# Substitutions in a nanobody designed against RlpA

The starting design was a 123-residue nanobody (VHH) modelled against RlpA, a probable endolytic peptidoglycan transglycosylase from bacteria.

Target sequence: MRLLKFVCFSSVLGLLYACSPKVSQQGKASYYADKFDGRKTASGEIFRNHKLTAAHKTLPFGTKVKVTNLNNGKTVKVRVNDRGPFVAGRIIDLSKKAAKKIDIDKEGVAKVKITYKK

Starting design: DVQLVESGGGLVQPGGSLRLSCAASGFTSSIYVEGWFRQAPGKEREFIGAIIRSSGTTFYAVSVKGRFTISRDNSKNTLYLQMNSLRPEDTAVYYCAATPDDNPGGGGYEWYWGQGTLVTVSS

The two are predicted to dock like this:
Amino acid sequence: MRLLKFVCFSSVLGLLYACSPKVSQQGKASYYADKFDGRKTASGEIFRNHKLTAAHKTLPFGTKVKVTNLNNGKTVKVRVNDRGPFVAGRIIDLSKKAAKKIDIDKEGVAKVKITYKK
Amino acid sequence: DVQLVESGGGLVQPGGSLRLSCAASGFTSSIYVEGWFRQAPGKEREFIGAIIRSSGTTFYAVSVKGRFTISRDNSKNTLYLQMNSLRPEDTAVYYCAATPDDNPGGGGYEWYWGQGTLVTVSS
């Protein structure tokens, strides 16, 4: 187990240990209401509906996260700039643009997987 | 008017402890989440941790997990940050923050901030 993930490179087959490990988390996602456009996020950055950003409870601000809608397989990359959601089962709240790219805006709340490098 | 007032900052030696307090007032809705952030000179604001008021569930940044503890005294309506094993890199202005329960079920939160209290960790 460990050997495969840690052998990114050392010879022809050593590429694996040069790769950063990826972490995944599953849960529900929602997206920001329009009234938050122009408001400060927890990072101090101004939230914009049209930027590809997200809220996460604990990931460092600036972390890039791939979000996969588990119903349709569509993905979007977002940057964490806010804190939350603080609702049981919800793991990420997306900007409206990010939600639209993976059809979550039509579903309201959807099952997702998020993936990011540590 | 919404107010968050931090207190308890000061100078402390490395390895020492300090307890910060935050009093909140003026919210028209119930407070949903309270938390702590910090900002060192020339650095971006860093999340420390938060507590969900109704459940008492806490969340911490990796950088402080195991050293810092968030708690509340409901009788005094006061949020606390207990900081142990302090290091020079913990030097920062510490901010209390809160978000009201005015968007139930939806995404997005409006954060309210105190003016901050300075913590200096130096020998």

Residues are numbered sequentially along each chain, not by an antibody scheme. The binder gathered Tyr32 and Val33 of CDR1, Ile52 and Phe59 of CDR2, and Tyr109 and Trp111 of CDR3 around a target loop residue, Phe86. Its glycine-rich CDR3 also reached target Tyr31, Ala33, Lys35, Phe36, Arg39 and Arg90, while framework aromatics covered a patch around target Ala42 and Arg83.

All structures and changes in binding described here were computed, and none was measured. Each variant was made from, and compared with, the reference, meaning the best design up to that point.

## 1. p.Tyr109Phe in CDR3

The verdict on p.Tyr109Phe was greatly reduced predicted binding. Binder Tyr109 had rested against target Pro85 and Phe86 and hydrogen-bonded to the Phe86 backbone. With phenylalanine, the binder could not be placed reliably on the target. Since phenylalanine lacks only the hydroxyl, that group probably helped anchor CDR3. The starting design remained the reference.

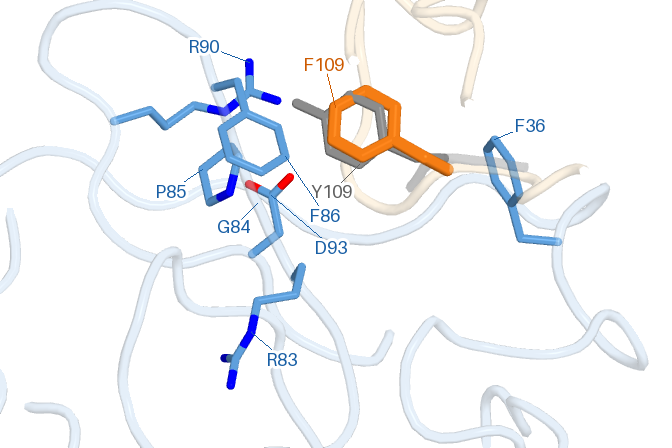
The p.Tyr109Phe site, with the old side chain in gray, the new one in orange, and target residues including Pro85, Phe86 and Asp93 in blue. Dashes in these pictures mark polar contacts in a single prediction; the text follows the consensus of the predictions, so the two can differ.

## 2. p.Thr99Val in CDR3

When it came to p.Thr99Val, predicted binding got better. Neither residue touched the target consistently, so the contacts did not explain the gain. Exchanging a hydroxyl for a methyl at nearly constant size may have improved the binder's own packing at the base of CDR3. This variant became the reference.

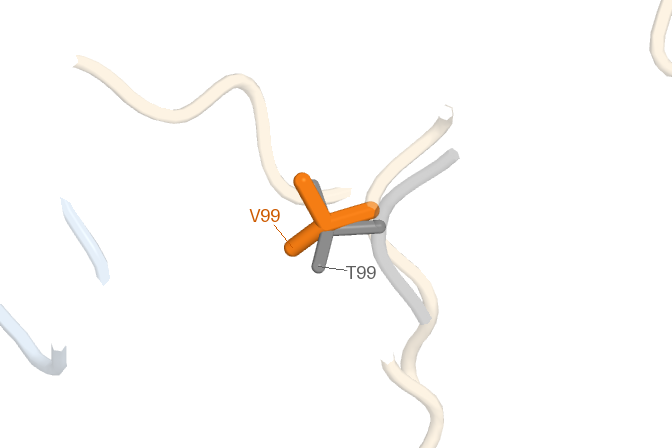
The p.Thr99Val site, with no target residue near enough to be drawn.

## 3. p.Phe59Met in CDR2

The complex bearing p.Phe59Met was predicted to be about as tight as the reference. Methionine lay against target Lys57 and Phe86, as phenylalanine had, suggesting that a flexible hydrophobic chain could stand in for the ring. Binder Gly107 gained a backbone hydrogen bond with target Tyr31, a contact that came and went between designs. Phe59 was kept.

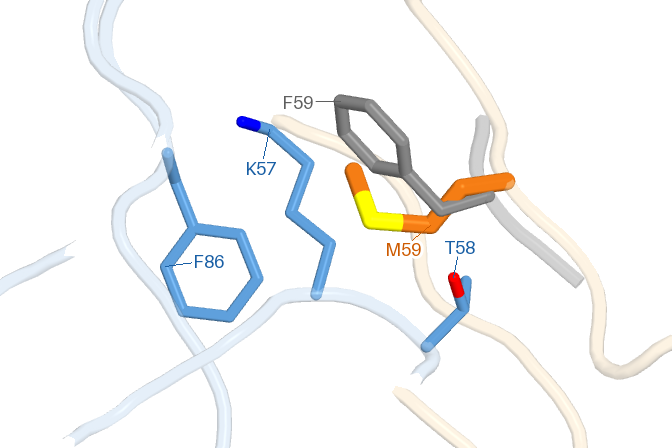
The p.Phe59Met site beside target Lys57, Thr58 and Phe86.

## 4. p.Asn103Leu in CDR3

Under p.Asn103Leu, modelled binding was worse. Asparagine had leaned on Lys35 and Phe36 in a target helix, whereas leucine found no lasting partner. Neighbouring binder Asp102 also lost its backbone hydrogen bond to Lys35, although binder Gly107 gained its bond with target Tyr31. The polar residue probably held this stretch against the helix better, and Asn103 stayed.

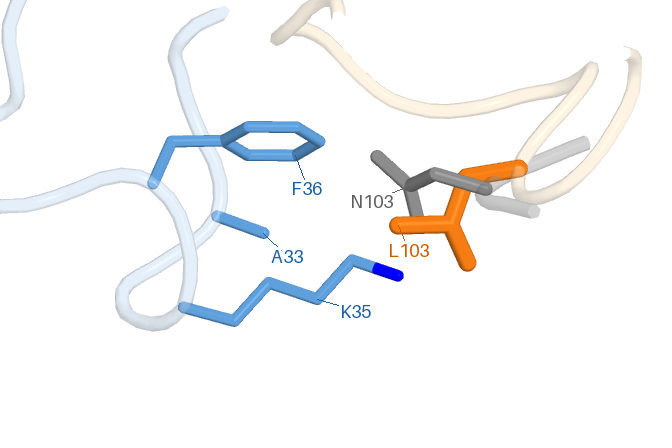
The p.Asn103Leu site with target Ala33, Lys35 and Phe36.

## 5. p.Glu110Thr in CDR3

The substitution p.Glu110Thr left the nanobody a stronger predicted binder. Glutamate had lain against target Arg39 and formed a salt bridge with it. Threonine hydrogen-bonded to the same arginine, and binder Gly107 gained its backbone bond with target Tyr31. A short, neutral side chain may have satisfied Arg39 at a lower cost in desolvation and flexibility. This variant, carrying Val99 and Thr110, became the reference.

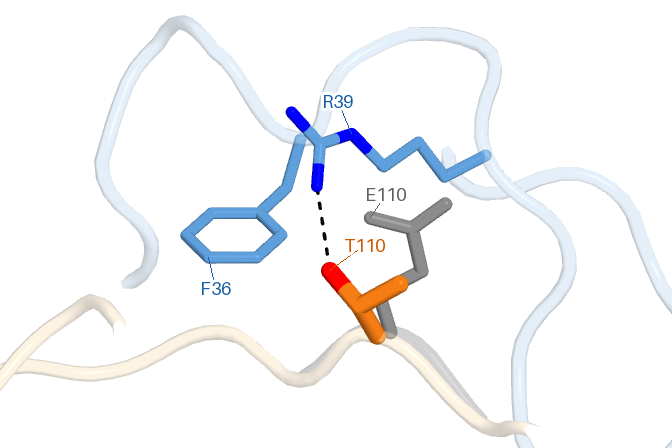
The p.Glu110Thr site beside target Phe36 and Arg39.

## 6. p.Trp111Gln in CDR3

For p.Trp111Gln, the computed verdict was sharply reduced binding. Tryptophan had spanned target Thr41, Ala42, Arg83 and Phe86 while hydrogen-bonding to Asp82. The glutamine variant yielded no trustworthy arrangement of the complex. Glutamine can also donate a hydrogen bond, so what it lacked was probably the indole's broad, rigid surface. Trp111 was retained.

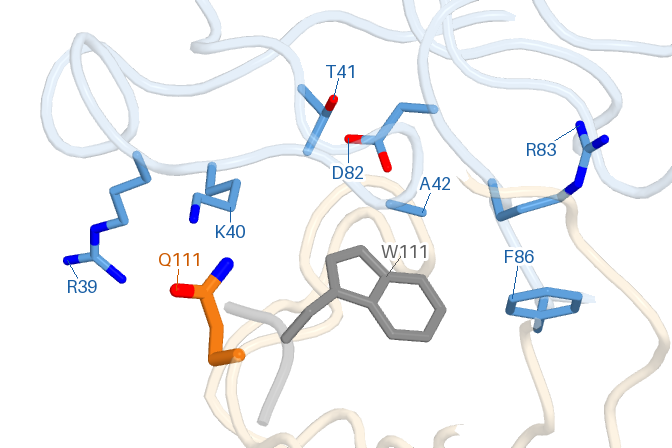
The p.Trp111Gln site among target residues including Thr41, Ala42, Asp82, Arg83 and Phe86.

## 7. p.Val99Ile in CDR3

With p.Val99Ile, predicted binding got worse. Isoleucine reached target Phe86, which valine had not, but binder Phe59 lost its contact with that residue and binder Gly107 lost its bond with target Tyr31. The extra carbon may have disturbed the fit around Phe86 by more than the new contact was worth. Val99 stayed.

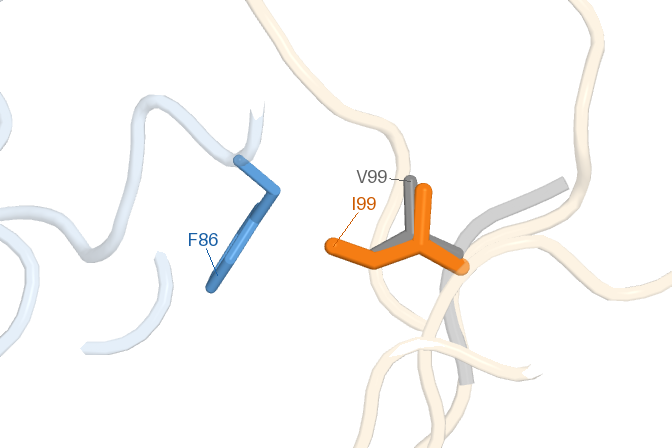
The p.Val99Ile site next to target Phe86.

## 8. p.Gly107Leu in CDR3

The complex carrying p.Gly107Leu was expected to be far looser than the reference. Glycine had paired its backbone with those of target Tyr31 and Ala33, and leucine kept only the Ala33 bond. Binder Asp102 and Asn103 also let go of target Lys35, and gains elsewhere, such as binder Phe47 meeting target Thr58, did not compensate. Such close backbone pairing probably left little room for a side chain. Gly107 was kept.

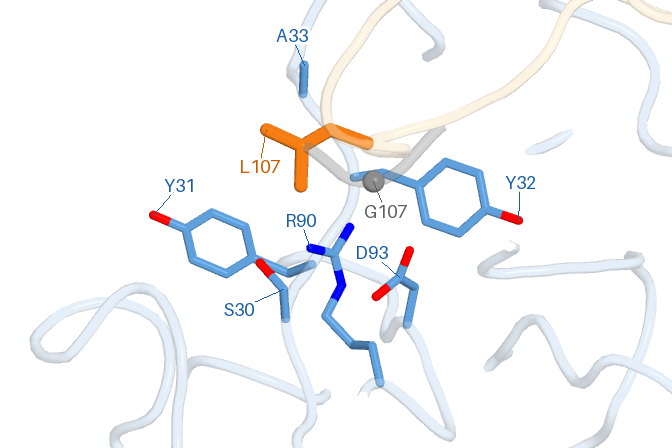
The p.Gly107Leu site with target residues including Tyr31, Tyr32, Ala33 and Arg90.

## 9. p.Thr110Val in CDR3

Under p.Thr110Val, computed binding was far worse. Valine touched target Phe36 and Arg39 but could not reproduce threonine's hydrogen bond to the arginine. Binder Gly107 lost its bond with target Ala33, and binder Tyr109 shifted from target Gly84 and Asp93 toward Pro85 and the Phe86 backbone. Because valine and threonine have nearly the same shape, the result pointed to the hydroxyl. Thr110 remained.

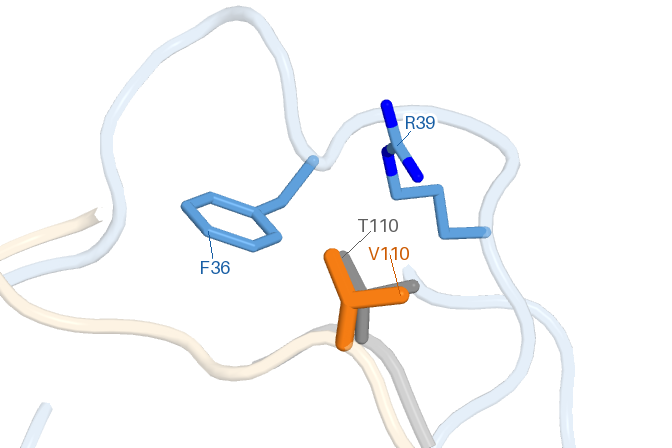
The p.Thr110Val site with target Phe36 and Arg39.

## 10. p.Gly106Thr in CDR3

The substitution p.Gly106Thr made the nanobody a weaker predicted binder. Position 106 kept its backbone hydrogen bond to target Arg90, but adjacent binder Gly105 lost its own. Binder Asn103 and Trp111 also slipped from target Lys35 and Thr41, respectively. A branched residue may have restricted a turn that glycine made easily. The reference was unchanged.

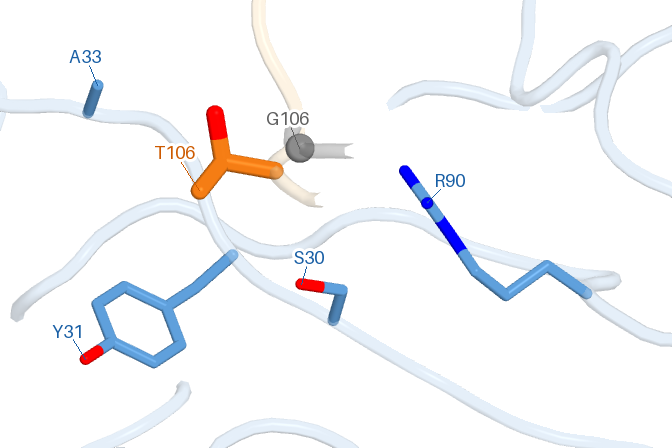
The p.Gly106Thr site near target Ser30, Tyr31, Ala33 and Arg90.

## 11. p.Thr110Leu in CDR3

The verdict on p.Thr110Leu was reduced predicted binding. Leucine lay along target Arg39 without threonine's hydrogen bond, again suggesting that the arginine was better served by a polar partner. The penalty was smaller than with valine, perhaps because the surrounding contacts survived. Thr110 was kept.

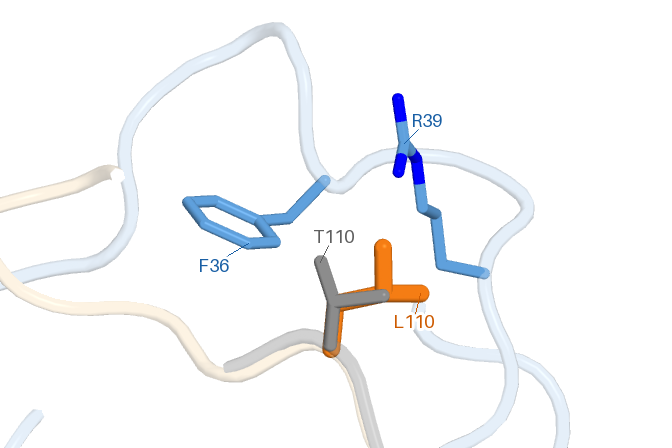
The p.Thr110Leu site alongside target Phe36 and Arg39.

## 12. p.Ile52Asn in CDR2

As for p.Ile52Asn, modelled binding got better. Isoleucine had simply rested against target Phe86, whereas asparagine hydrogen-bonded to its backbone. Binder Tyr32 gained contact with target Val87, and binder Phe47 with target Thr58 and Phe86. Satisfying the target loop's backbone apparently outweighed losses in CDR3, where Asn103, Gly107 and Tyr109 gave up contacts with target Lys35, Ala33 and Phe86, respectively. Asn52 joined Val99 and Thr110 in the new reference.

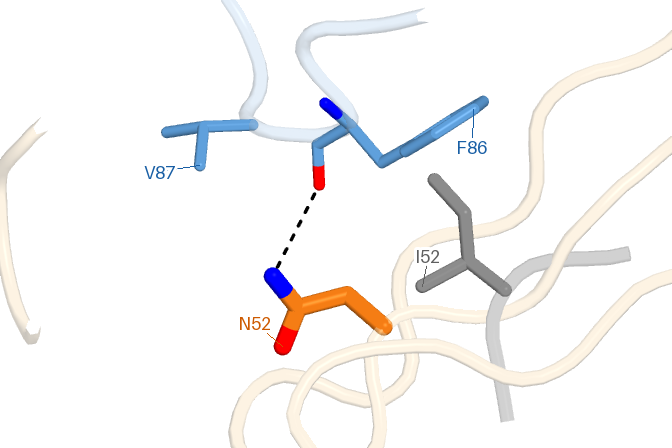
The p.Ile52Asn site beside target Phe86 and Val87.

## 13. p.Gly108His in CDR3

The complex bearing p.Gly108His was predicted to be much looser than the reference. Glycine had only grazed target Tyr32, Phe36 and Asp93, and histidine made no persistent contact. Binder Gly106 and Gly107 lost their backbone bonds to target Arg90 and Tyr31, respectively, suggesting that Gly108 mattered mainly for the shape of the loop. The substitution was not carried forward.

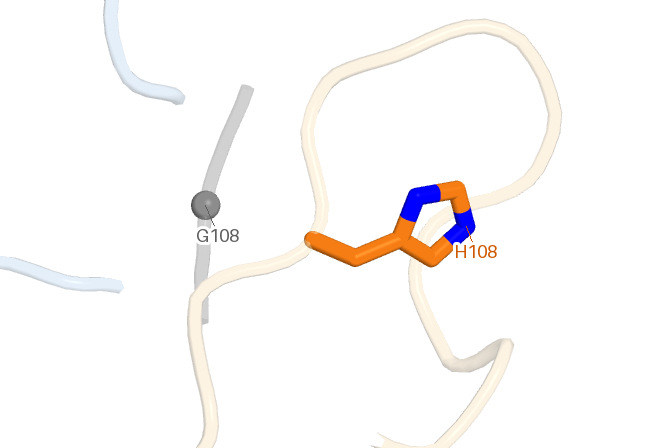
The p.Gly108His site, with the old binder laid onto the new pose and no target residue close enough to be drawn.

## 14. p.Gly108Met in CDR3

Under p.Gly108Met, predicted binding was far worse. Of glycine's faint contacts, methionine kept only that with target Phe36, and binder Gly107 lost its bond with target Tyr31. These modest changes did not fully explain so large a drop, though the loop may have needed a backbone geometry that favored glycine. Gly108 stayed.

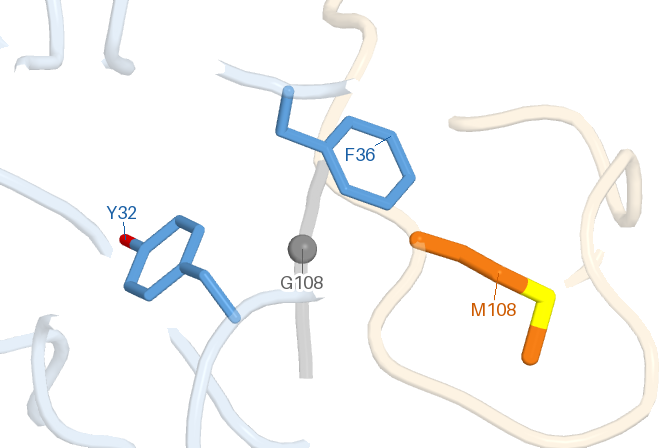
The p.Gly108Met site with target Tyr32 and Phe36.

## 15. p.Asn52Tyr in CDR2

The substitution p.Asn52Tyr left a much weaker binder in the prediction. Tyrosine pressed against target Phe86 but gave up the hydrogen bond to its backbone. Binder Phe47 and Ala50 lost contact with Phe86, as did binder Tyr32 with target Val87. Taken with isoleucine, this suggested that the site suited a compact hydrogen-bonding residue and was crowded by a ring. Asn52 was retained.

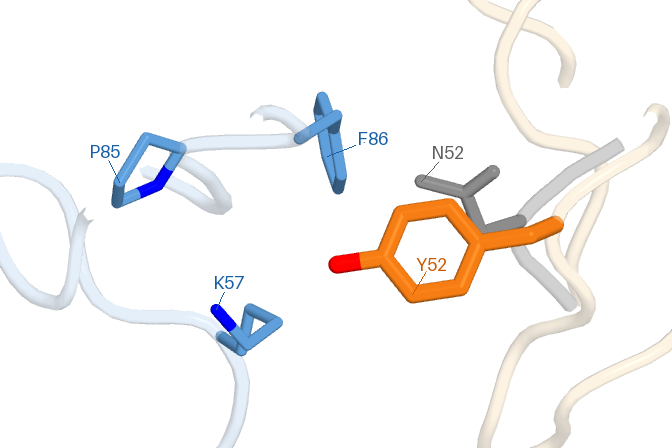
The p.Asn52Tyr site, with the old binder laid onto the new pose, near target Lys57, Pro85 and Phe86.

## 16. p.Gly108Leu in CDR3

The computed verdict on p.Gly108Leu was greatly reduced binding. Where glycine had merely brushed the target, leucine settled against its Ala33, Lys35 and Phe36. However, binder Asp102 lost its backbone bond to target Lys35, its contact with Phe36 and its salt bridge with Arg39. As with histidine and methionine, added bulk appeared to disrupt neighbouring CDR3 contacts. Gly108 was kept.

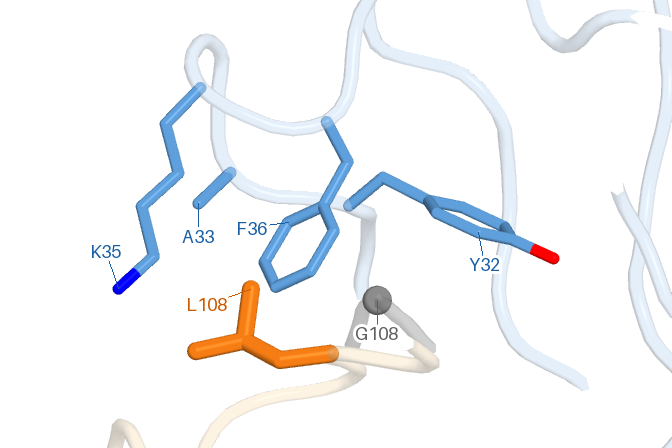
The p.Gly108Leu site among target Tyr32, Ala33, Lys35 and Phe36.

## 17. p.Ala50Ser in CDR2

When it came to p.Ala50Ser, predicted binding got worse. Both residues touched target Phe86, while binder Tyr109 traded contact with target Ala55 for Phe86. A hydroxyl was probably a poorer neighbour for the nonpolar ring than alanine's plain methyl group. Ala50 remained.

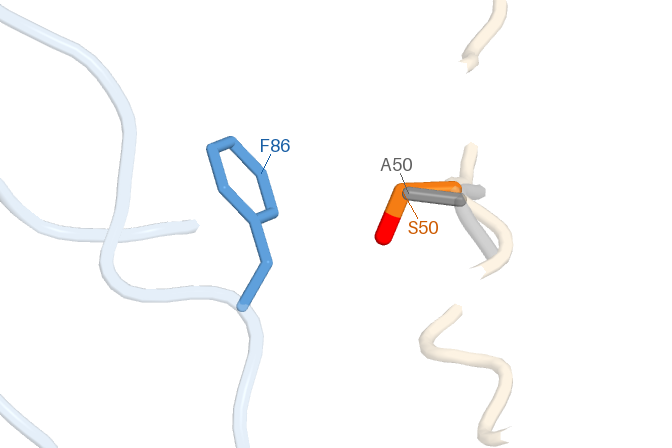
The p.Ala50Ser site next to target Phe86.

## The best design and what the target favored

The best design was variant 12, which combined p.Ile52Asn, p.Thr99Val and p.Glu110Thr. It was predicted to bind far better than the starting design, and its interface was modelled with confidence.

Final design: DVQLVESGGGLVQPGGSLRLSCAASGFTSSIYVEGWFRQAPGKEREFIGAINRSSGTTFYAVSVKGRFTISRDNSKNTLYLQMNSLRPEDTAVYYCAAVPDDNPGGGGYTWYWGQGTLVTVSS

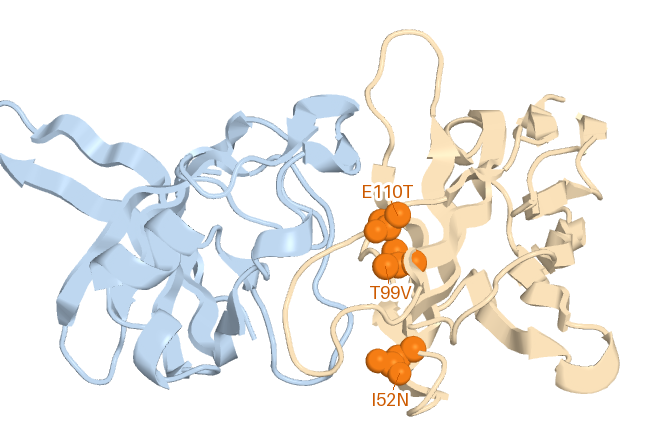
The whole final complex, with the target in pale blue, the binder in pale orange, and side chains that differ from the start as orange spheres.

The predictions favored a binder that enclosed target Phe86 with nonpolar surface and hydrogen-bonded to its backbone. Binder Tyr32, Val33, Phe47, Ala50, Phe59 and Trp111 formed the enclosure, and Tyr32 and the compact amide of Asn52 supplied the bonds. Methionine served about as well as phenylalanine at binder position 59, while valine, with no consistent target contact, did better than threonine or isoleucine at 99.

In CDR3, the predictions favored side chains that combined fit with a polar group: tryptophan at 111, bonded to target Asp82; threonine at 110, bonded to target Arg39; and tyrosine at 109, bonded to target Asp93 in the final model. They also favored glycine at binder positions 106 to 108, where the backbone met target Arg90 and Tyr31, and asparagine over leucine at 103, beside the target helix.

By the same predictions, the changes to avoid in the binder were removing the hydroxyl at 109 or 110, giving up the indole at 111, adding bulk to those glycines, placing a large ring at 52, and introducing a hydroxyl at 50. A new nonpolar contact was a poor trade when it displaced the hydrogen bonds around it.